The target is a bacterial DUF1858 domain-containing protein.

Target sequence: MTENNKNANIITGDETFGEVIQKYPQVIPVFFQFGLHCIGCHISAYESIKDGAAAHGVEVEKLIEALNKAVNEPKKD

Starting antibody Fv, with its heavy (HC) and light (LC) chains each numbered sequentially: VH: EVQLQQPGPVLVKPGPSVKISCKASGFTDTYYFMHWVKQSHGKSLEWIGLVDTEKLKTYYNQQFKGKATLTVDTSSSTAYMDLNSLTSEDSAVYYCTRVPASDPEKTVWGTGTTVTVSS VL: QIVLTQSPALMAASPGEKVTITCSVSSSLLGSYFHWYQQKSETSPKPWIYGTSNLASGVPVRFSGSGSGTSYSLTISSMEAEDAATYYCQQEYGYRWTFGGGTKLEIK

Folding the sequences together gives this model.
Amino acid sequence: MTENNKNANIITGDETFGEVIQKYPQVIPVFFQFGLHCIGCHISAYESIKDGAAAHGVEVEKLIEALNKAVNEPKKD
Amino acid sequence: EVQLQQPGPVLVKPGPSVKISCKASGFTDTYYFMHWVKQSHGKSLEWIGLVDTEKLKTYYNQQFKGKATLTVDTSSSTAYMDLNSLTSEDSAVYYCTRVPASDPEKTVWGTGTTVTVSS
Amino acid sequence: QIVLTQSPALMAASPGEKVTITCSVSSSLLGSYFHWYQQKSETSPKPWIYGTSNLASGVPVRFSGSGSGTSYSLTISSMEAEDAATYYCQQEYGYRWTFGGGTKLEIK
Repeated sequence: MTENNKNANIITGDETFGEVIQKYPQVIPVFFQFGLHCIGCHISAYESIKDGAAAHGVEVEKLIEALNKAVNEPKKD
Repeated sequence: EVQLQQPGPVLVKPGPSVKISCKASGFTDTYYFMHWVKQSHGKSLEWIGLVDTEKLKTYYNQQFKGKATLTVDTSSSTAYMDLNSLTSEDSAVYYCTRVPASDPEKTVWGTGTTVTVSS
Repeated sequence: QIVLTQSPALMAASPGEKVTITCSVSSSLLGSYFHWYQQKSETSPKPWIYGTSNLASGVPVRFSGSGSGTSYSLTISSMEAEDAATYYCQQEYGYRWTFGGGTKLEIK
């Protein structure tokens, strides 16, 4: 299901972890919440978000939704 | 037999620019990231930036924005770094570093280019 | 901003001695990776240990890496002459690479 606001889907999951962290450092807590930083987790900056999430058993659609929520929310700065 | 070939030592005057090539050979994968690193003599390594060779996007260390320009010519498998407005502080060894997207532990470093900026 | 401090900057060890090189990071960053490089005179740095504890291809098993948070180490269980080199630690965060100042290891 696609959102009716194209800007709400800035992150598609085809991006690498490195690209998203570089552009939107506010997403790092989201990766934390989904356990993509935990024991034995070697998230490569060069790996796509979809592939990394799948390899760790993370629900990819929910991750992408949470990432876009974090990117679209106003920052306190 | 994989190789990242860089030019030998370059002696230049302050002020103009220099363009350093990094030619890849022997690699079979096509998606990689080309990093560039500066090593001043007797100093630590400094990351300059990278090029995503598939998406053709560049990312710079803030300290090198405006100093270095990173490009790639995919048809010749050659990456370039252009250093402008040369001063003696640009004297260093410069490395290109190839990181394969699918297998980053197989990172390969170039042969290094010594740039000497003399007055 | 992020500073990696290696200790010691210079050391020497006799053949057979255990060697430990440390690297402290000014701030722990979630989602970062930590690596080590070996550089010998007149050569390019070589990947040596990646992801804190994984040996790169061809690295002797006498090498090991460990650490977490702000404190990381490289250990040689028994020094050999060929291990004399400069070792650099590196933090990888997103696309950013930050290096330590290096530890020059000499053979006695």

All structures here are computed, so read every effect on binding as a prediction rather than a measurement.

## Mutant 1: LC G94P and Y95H

Both substitutions fall in CDR-L3. LC Gly94 grazes the target's Gly18, Ile21 and Ala45, while LC Tyr95 hydrogen-bonds to Thr16 and rests against Gly18, Glu19, Ala45 and Tyr46. (Three-letter residues without an HC or LC label are the target's.)

Predicted binding is reduced, and the starting design remains the incumbent. The mutant cannot be placed reliably on the target. Proline may distort the loop, and histidine may fall short of tyrosine's reach.

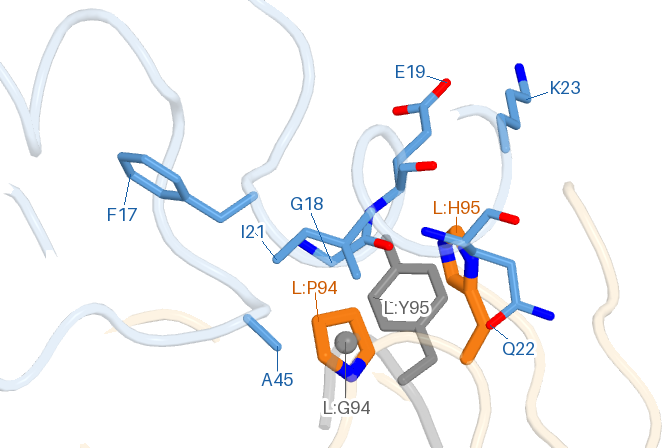
LC G94P and Y95H overlaid on the earlier pose near Gly18, Glu19 and Ile21, with old side chains gray, new ones orange and target residues blue. Dashes in these pictures mark polar contacts in a single prediction; the discussion ignores those that don't recur across predictions.

## Mutant 2: LC Y33K, G94A and Y95W

The same CDR-L3 pair changes along with LC Tyr33 in CDR-L1, which lies against His42, Ile43 and Ser44 and hydrogen-bonds to the backbone of the last two.

This mutant underperforms in silico, and its binding mode is uncertain. Alanine and tryptophan both add bulk where the loop already meets the target, so crowding is plausible.

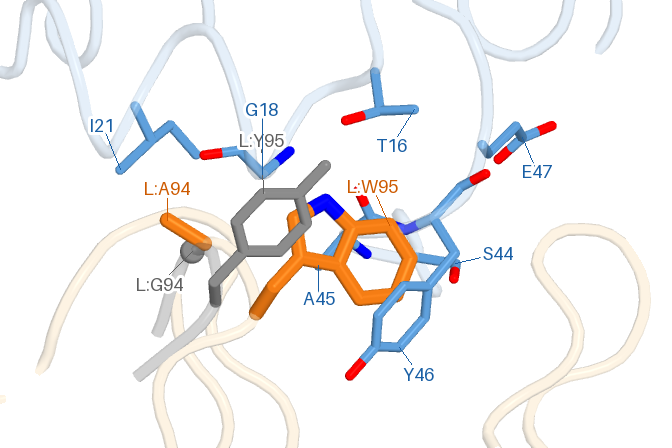
LC G94A and Y95W overlaid on the earlier pose near Thr16, Gly18 and Tyr46.

## Mutant 3: LC Y93N and Y95F

LC Tyr93 covers the hydrophobic Ile21 and Ile28, and LC Tyr95 supplies the hydrogen bond to Thr16.

The predicted effect is negative. No dependable complex emerges, but chemistry suggests two costs: asparagine is a small, polar partner for isoleucines, and phenylalanine has no hydroxyl to offer Thr16.

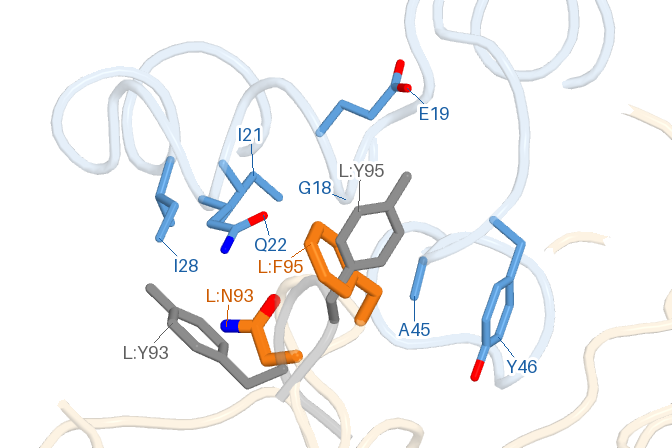
LC Y93N and Y95F beside Ile21, Ile28 and Tyr46.

## Mutant 4: HC K57Y with LC Y33R and G94E

HC Lys57 in CDR-H2 forms a salt bridge with Glu19, though it also sits near the like-charged Lys23. LC Tyr33 lines the His42–Ser44 stretch, and LC Gly94 skims Gly18, Ile21 and Ala45.

The trio is predicted to diminish binding. With the docking unresolved, the likely suspects are the missing salt bridge and a charged side chain forced into glycine's small space.

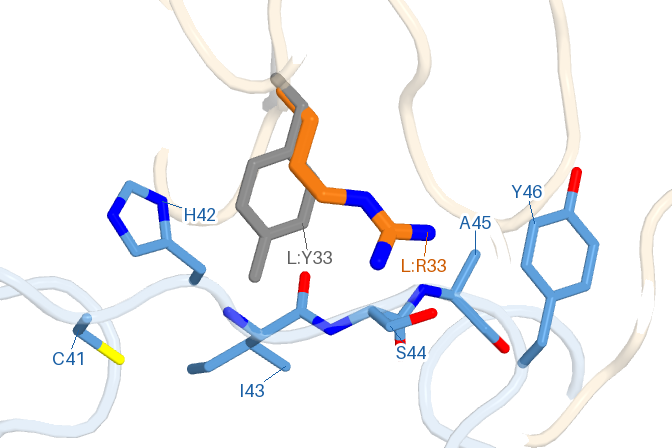
LC Y33R overlaid on the earlier pose near His42, Ile43 and Ser44.

## Mutant 5: HC H35Y with LC G31F and Y33G

HC His35 in CDR-H1 hydrogen-bonds to Tyr46. In CDR-L1, LC Gly31 has no consistent partner, whereas LC Tyr33 holds the His42–Ser44 stretch.

Predicted binding is improved, making this the new incumbent. LC Phe31 settles among the target's Phe17, Ile21, Phe31, Leu36 and Ile43. HC Tyr35 keeps the hydrogen bond to Tyr46 and adds packing, while LC Gly33 gives up the old tyrosine's contacts. Burying a ring in that hydrophobic patch probably helps, though the three contributions cannot be separated.

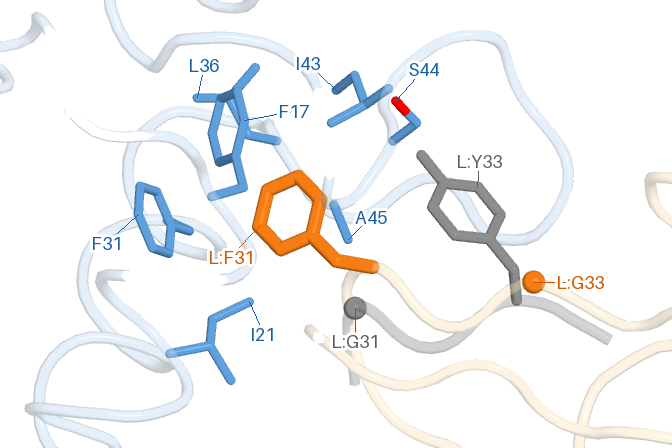
LC G31F and Y33G with the target's Phe17, Ile21, Phe31, Leu36 and Ile43.

## Mutant 6: LC L30I, S32L and Y95H

In CDR-L1, LC Leu30 leans on Ile28 and Phe32, and LC Ser32 brushes Ile39 and Gly40. LC Tyr95 still bonds to Thr16.

This combination underperforms badly in silico and yields no trustworthy complex. Histidine may weaken the CDR-L3 contacts, while reshaping both neighbors of LC Phe31 could unseat that ring.

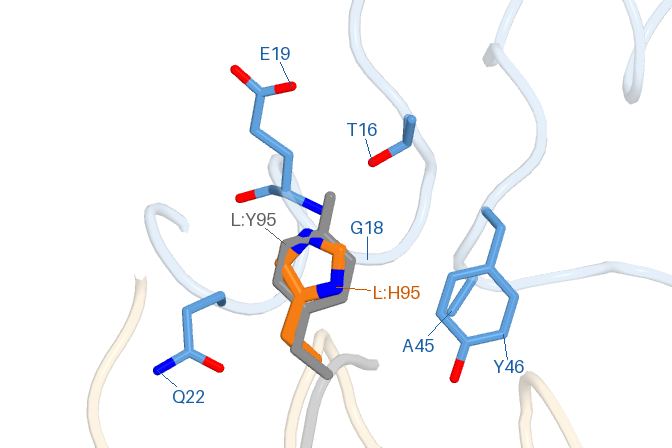
LC Y95H near Thr16, Glu19 and Tyr46.

## Mutant 7: LC E92Q and Y95L

Both original residues touch Tyr46: LC Glu92 hydrogen-bonds to it, and LC Tyr95 lies against it while bonding to Thr16.

Predicted binding is reduced, and the antibody's placement is unclear. Leucine cannot reproduce tyrosine's flat ring or hydroxyl, and neutral glutamine may accept a hydrogen bond less strongly than glutamate.

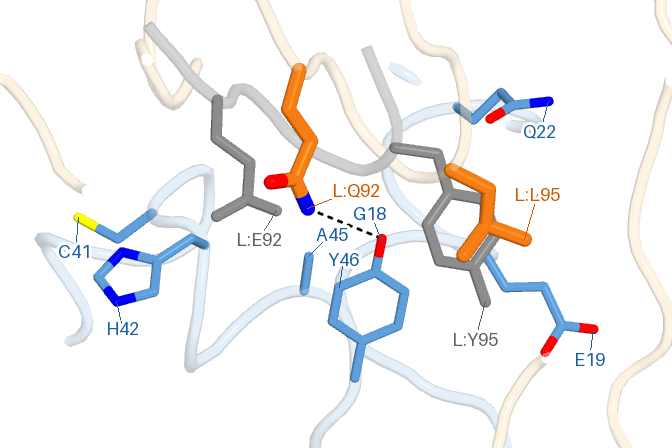
LC E92Q and Y95L near Gly18, Glu19 and Tyr46.

## Mutant 8: HC Y35F with LC S28Y

HC Tyr35 both presses against Tyr46 and hydrogen-bonds to it. LC Ser28 in CDR-L1 makes no lasting contact.

The pair has a negative predicted effect. HC Phe35 preserves the packing but loses the hydrogen bond, and LC Tyr28 finds no partner. The missing hydroxyl is the simplest explanation.

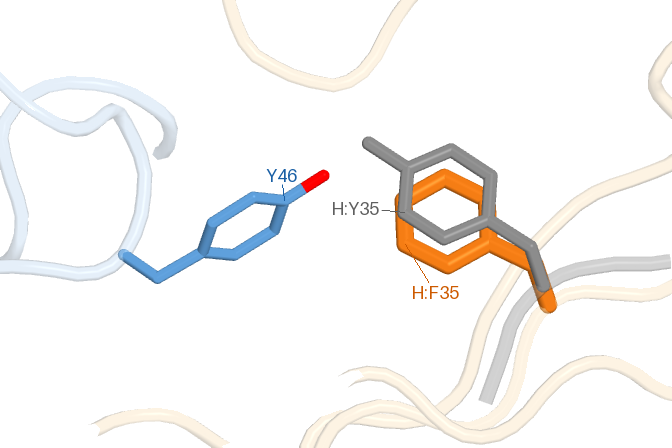
HC Y35F beside Tyr46.

## Mutant 9: HC Y31R with LC L30E

HC Tyr31 in CDR-H1 only grazes Thr16, while LC Leu30 contacts Ile28 and Phe32.

The mutant outperforms the incumbent in silico and replaces it. HC Arg31 remains marginal, LC Glu30 keeps only the Phe32 contact, and neighboring LC Phe31 now reaches Phe32 too. That ring may be better seated, but the contacts do not clearly explain why these charged residues are favored.

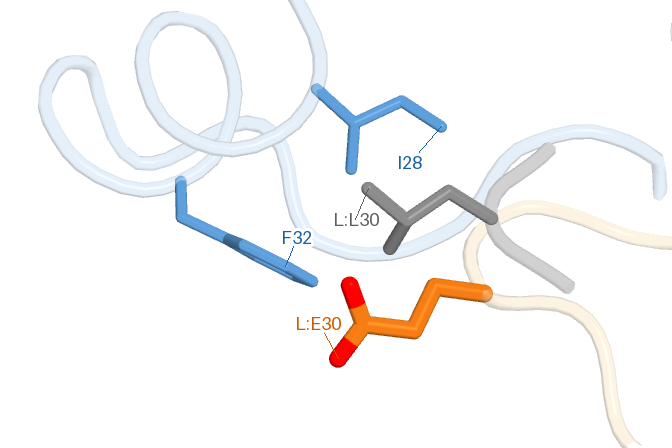
LC L30E near Ile28 and Phe32, with the old binder overlaid on the new pose.

## Mutant 10: HC Y59M and P104R

In the incumbent, HC Tyr59 in CDR-H2 lightly touches Glu19, and HC Pro104 in CDR-H3 sits against Ser44 and Tyr46.

These substitutions are predicted to diminish binding. HC Met59 merely brushes Gln22, and HC Arg104 keeps Tyr46 but loses Ser44. Compact, rigid proline probably fits this target loop better than a long, flexible side chain.

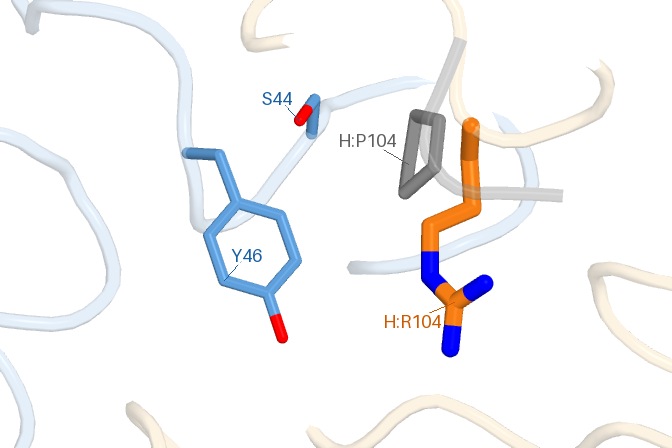
HC P104R beside Ser44 and Tyr46.

## Mutant 11: HC R31N with LC Y95H

HC Arg31 has only a glancing contact with Thr16. LC Tyr95 bonds to Thr16, lies against Gly18, Glu19 and Tyr46, and now also bonds to Gln22 through its own backbone.

Predicted binding is sharply reduced, with no reliable binding mode. Losing the well-connected tyrosine seems the likelier cause, although the HC change may contribute.

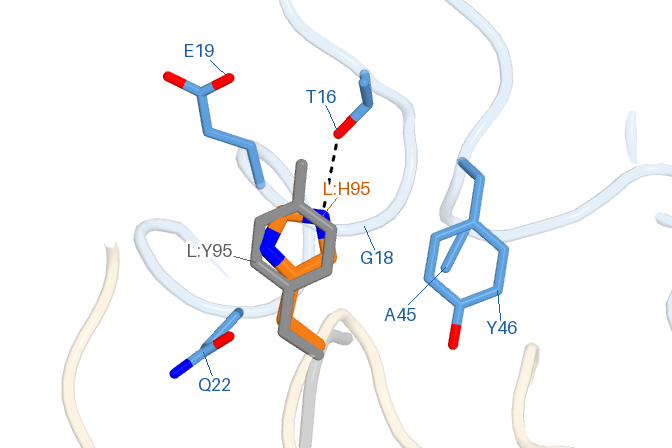
LC Y95H among Thr16, Gly18, Gln22 and Tyr46.

## Mutant 12: HC K57Q and A101K

HC Lys57 pairs with the acidic Glu19. HC Ala101 in CDR-H3 nestles against Tyr46, and its backbone hydrogen-bonds to Ser44.

The predicted effect is strongly negative. HC Gln57 hardly reaches Glu19, while HC Lys101 loses the Ser44 bond and only skims Tyr46. Neutral glutamine cannot form the salt bridge, and the larger lysine may push CDR-H3 away.

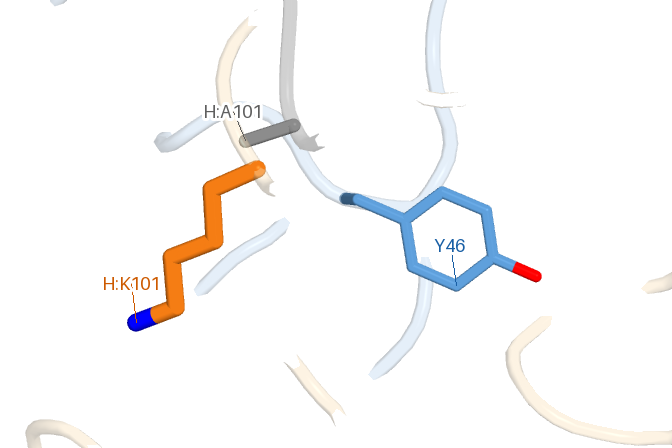
HC A101K beside Tyr46.

## Mutant 13: HC F33Y with LC F31L and R96Y

HC Phe33 in CDR-H1 flanks Tyr46, and LC Arg96 in CDR-L3 brushes Gln22. LC Phe31 fills the patch that includes the target's Ile21, Ile28, Phe31, Phe32 and Leu36.

In silico, this mutant underperforms by a wide margin. Its geometry is too uncertain to read, but leucine may underfill the patch, and an added hydroxyl could crowd Tyr46.

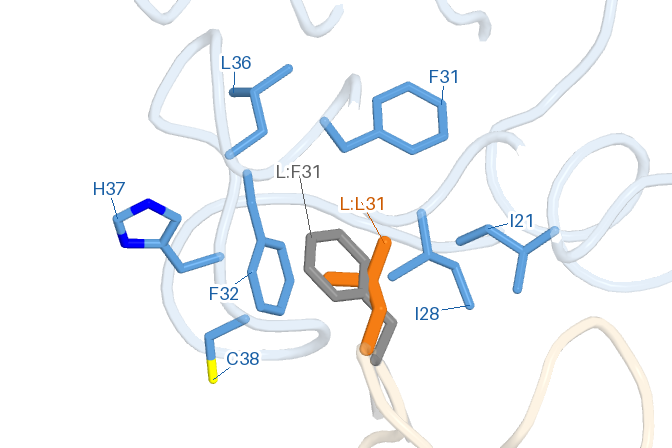
LC F31L with the target's Ile21, Ile28, Phe31, Phe32 and Leu36.

## Mutant 14: HC R31K and Y35W with LC Y93I

HC Arg31 grazes Thr16, HC Tyr35 bonds to and rests on Tyr46, and LC Tyr93 spans Ile21 and Ile28.

Predicted binding is reduced. HC Lys31 has no stable contact, and LC Ile93 just reaches Ile28. HC Trp35 keeps both Tyr46 interactions, yet LC Glu92 loses its packing there and LC Trp97 its hydrogen bond. LC Phe31 also lets go of Phe32. Tryptophan may displace its neighbors, while isoleucine looks too short.

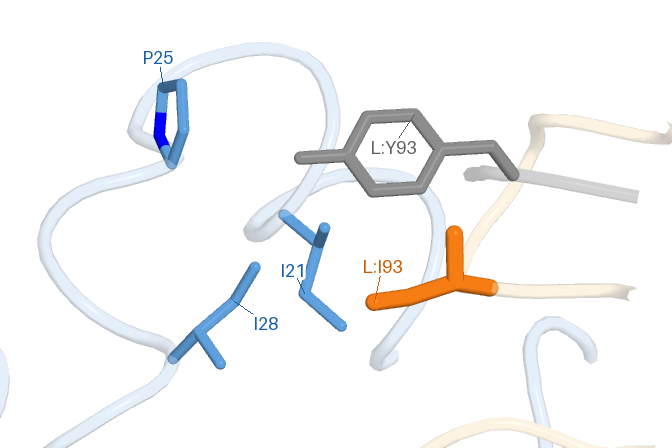
LC Y93I near Ile21, Pro25 and Ile28.

## Mutant 15: HC P104V with LC G94R

HC Pro104 contacts Ser44 and Tyr46. LC Gly94 passes close to Gly18, Ile21, Gln22 and Ala45.

The pair is predicted to diminish binding greatly, and no convincing complex forms. Arginine probably cannot fit where glycine does, and valine may loosen CDR-H3.

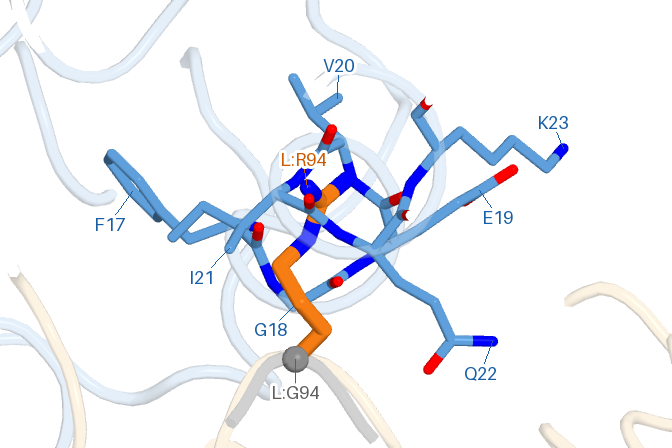
LC G94R overlaid on the earlier pose near Gly18, Ile21 and Gln22.

## Mutant 16: HC E105L with LC R96S

HC Glu105 in CDR-H3 has no regular target partner, and LC Arg96 makes only slight contact with Gln22.

These substitutions are predicted to boost binding, and both are kept. LC Ser96 hydrogen-bonds to Gln22 through backbone and side chain, and framework residue LC Tyr50 gains contact with Gly40. Small, polar serine plausibly allows a closer approach. HC Leu105 still has no partner, though it could act indirectly.

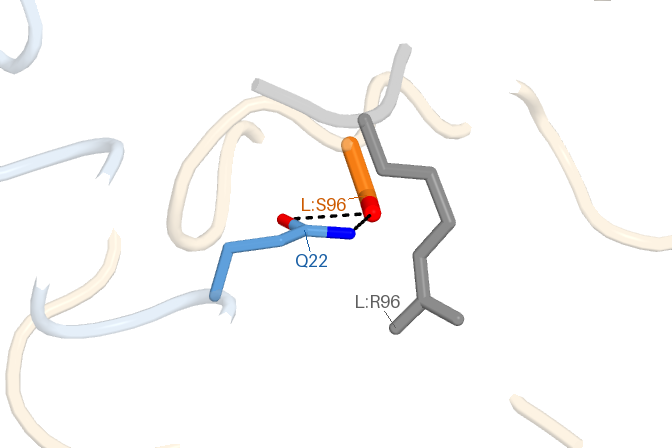
LC R96S beside Gln22.

## What this target wants

Mutant 16 is the best design overall, with predicted binding greatly improved over the start. It carries HC Y31R, H35Y and E105L, plus LC L30E, G31F, Y33G and R96S.

Final sequence: VH: EVQLQQPGPVLVKPGPSVKISCKASGFTDTRYFMYWVKQSHGKSLEWIGLVDTEKLKTYYNQQFKGKATLTVDTSSSTAYMDLNSLTSEDSAVYYCTRVPASDPLKTVWGTGTTVTVSS VL: QIVLTQSPALMAASPGEKVTITCSVSSSLEFSGFHWYQQKSETSPKPWIYGTSNLASGVPVRFSGSGSGTSYSLTISSMEAEDAATYYCQQEYGYSWTFGGGTKLEIK

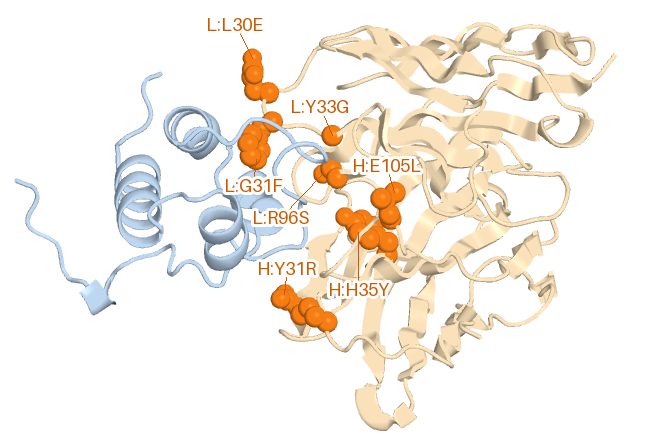
The final complex, with the target pale blue, the binder pale orange and side chains that differ from the start as orange spheres.

Because every mutant combines substitutions, single-position preferences are inferences. The predictions favor surrounding Tyr46 with close packing from HC Phe33, HC Val99 and HC Pro104, and with hydrogen bonds from HC Tyr35, LC Glu92 and LC Trp97. They also favor aromatic rings on the hydrophobic patch around Ile21 and Ile28, supplied by LC Phe31 and LC Tyr93.

Polar contacts complete the modeled interface: HC Lys55 and HC Lys57 offer positive charge to Glu19, the small LC Ser96 bonds to Gln22, and LC Tyr95 combines ring packing with a bond to Thr16.

The predictions argue against replacing LC Tyr95 or LC Gly94, since every mutant that does so underperforms. They also disfavor long, charged side chains at HC positions 101 and 104, neutralizing HC Lys57, shrinking LC Phe31 or LC Tyr93, and either enlarging HC Tyr35 or removing its hydroxyl.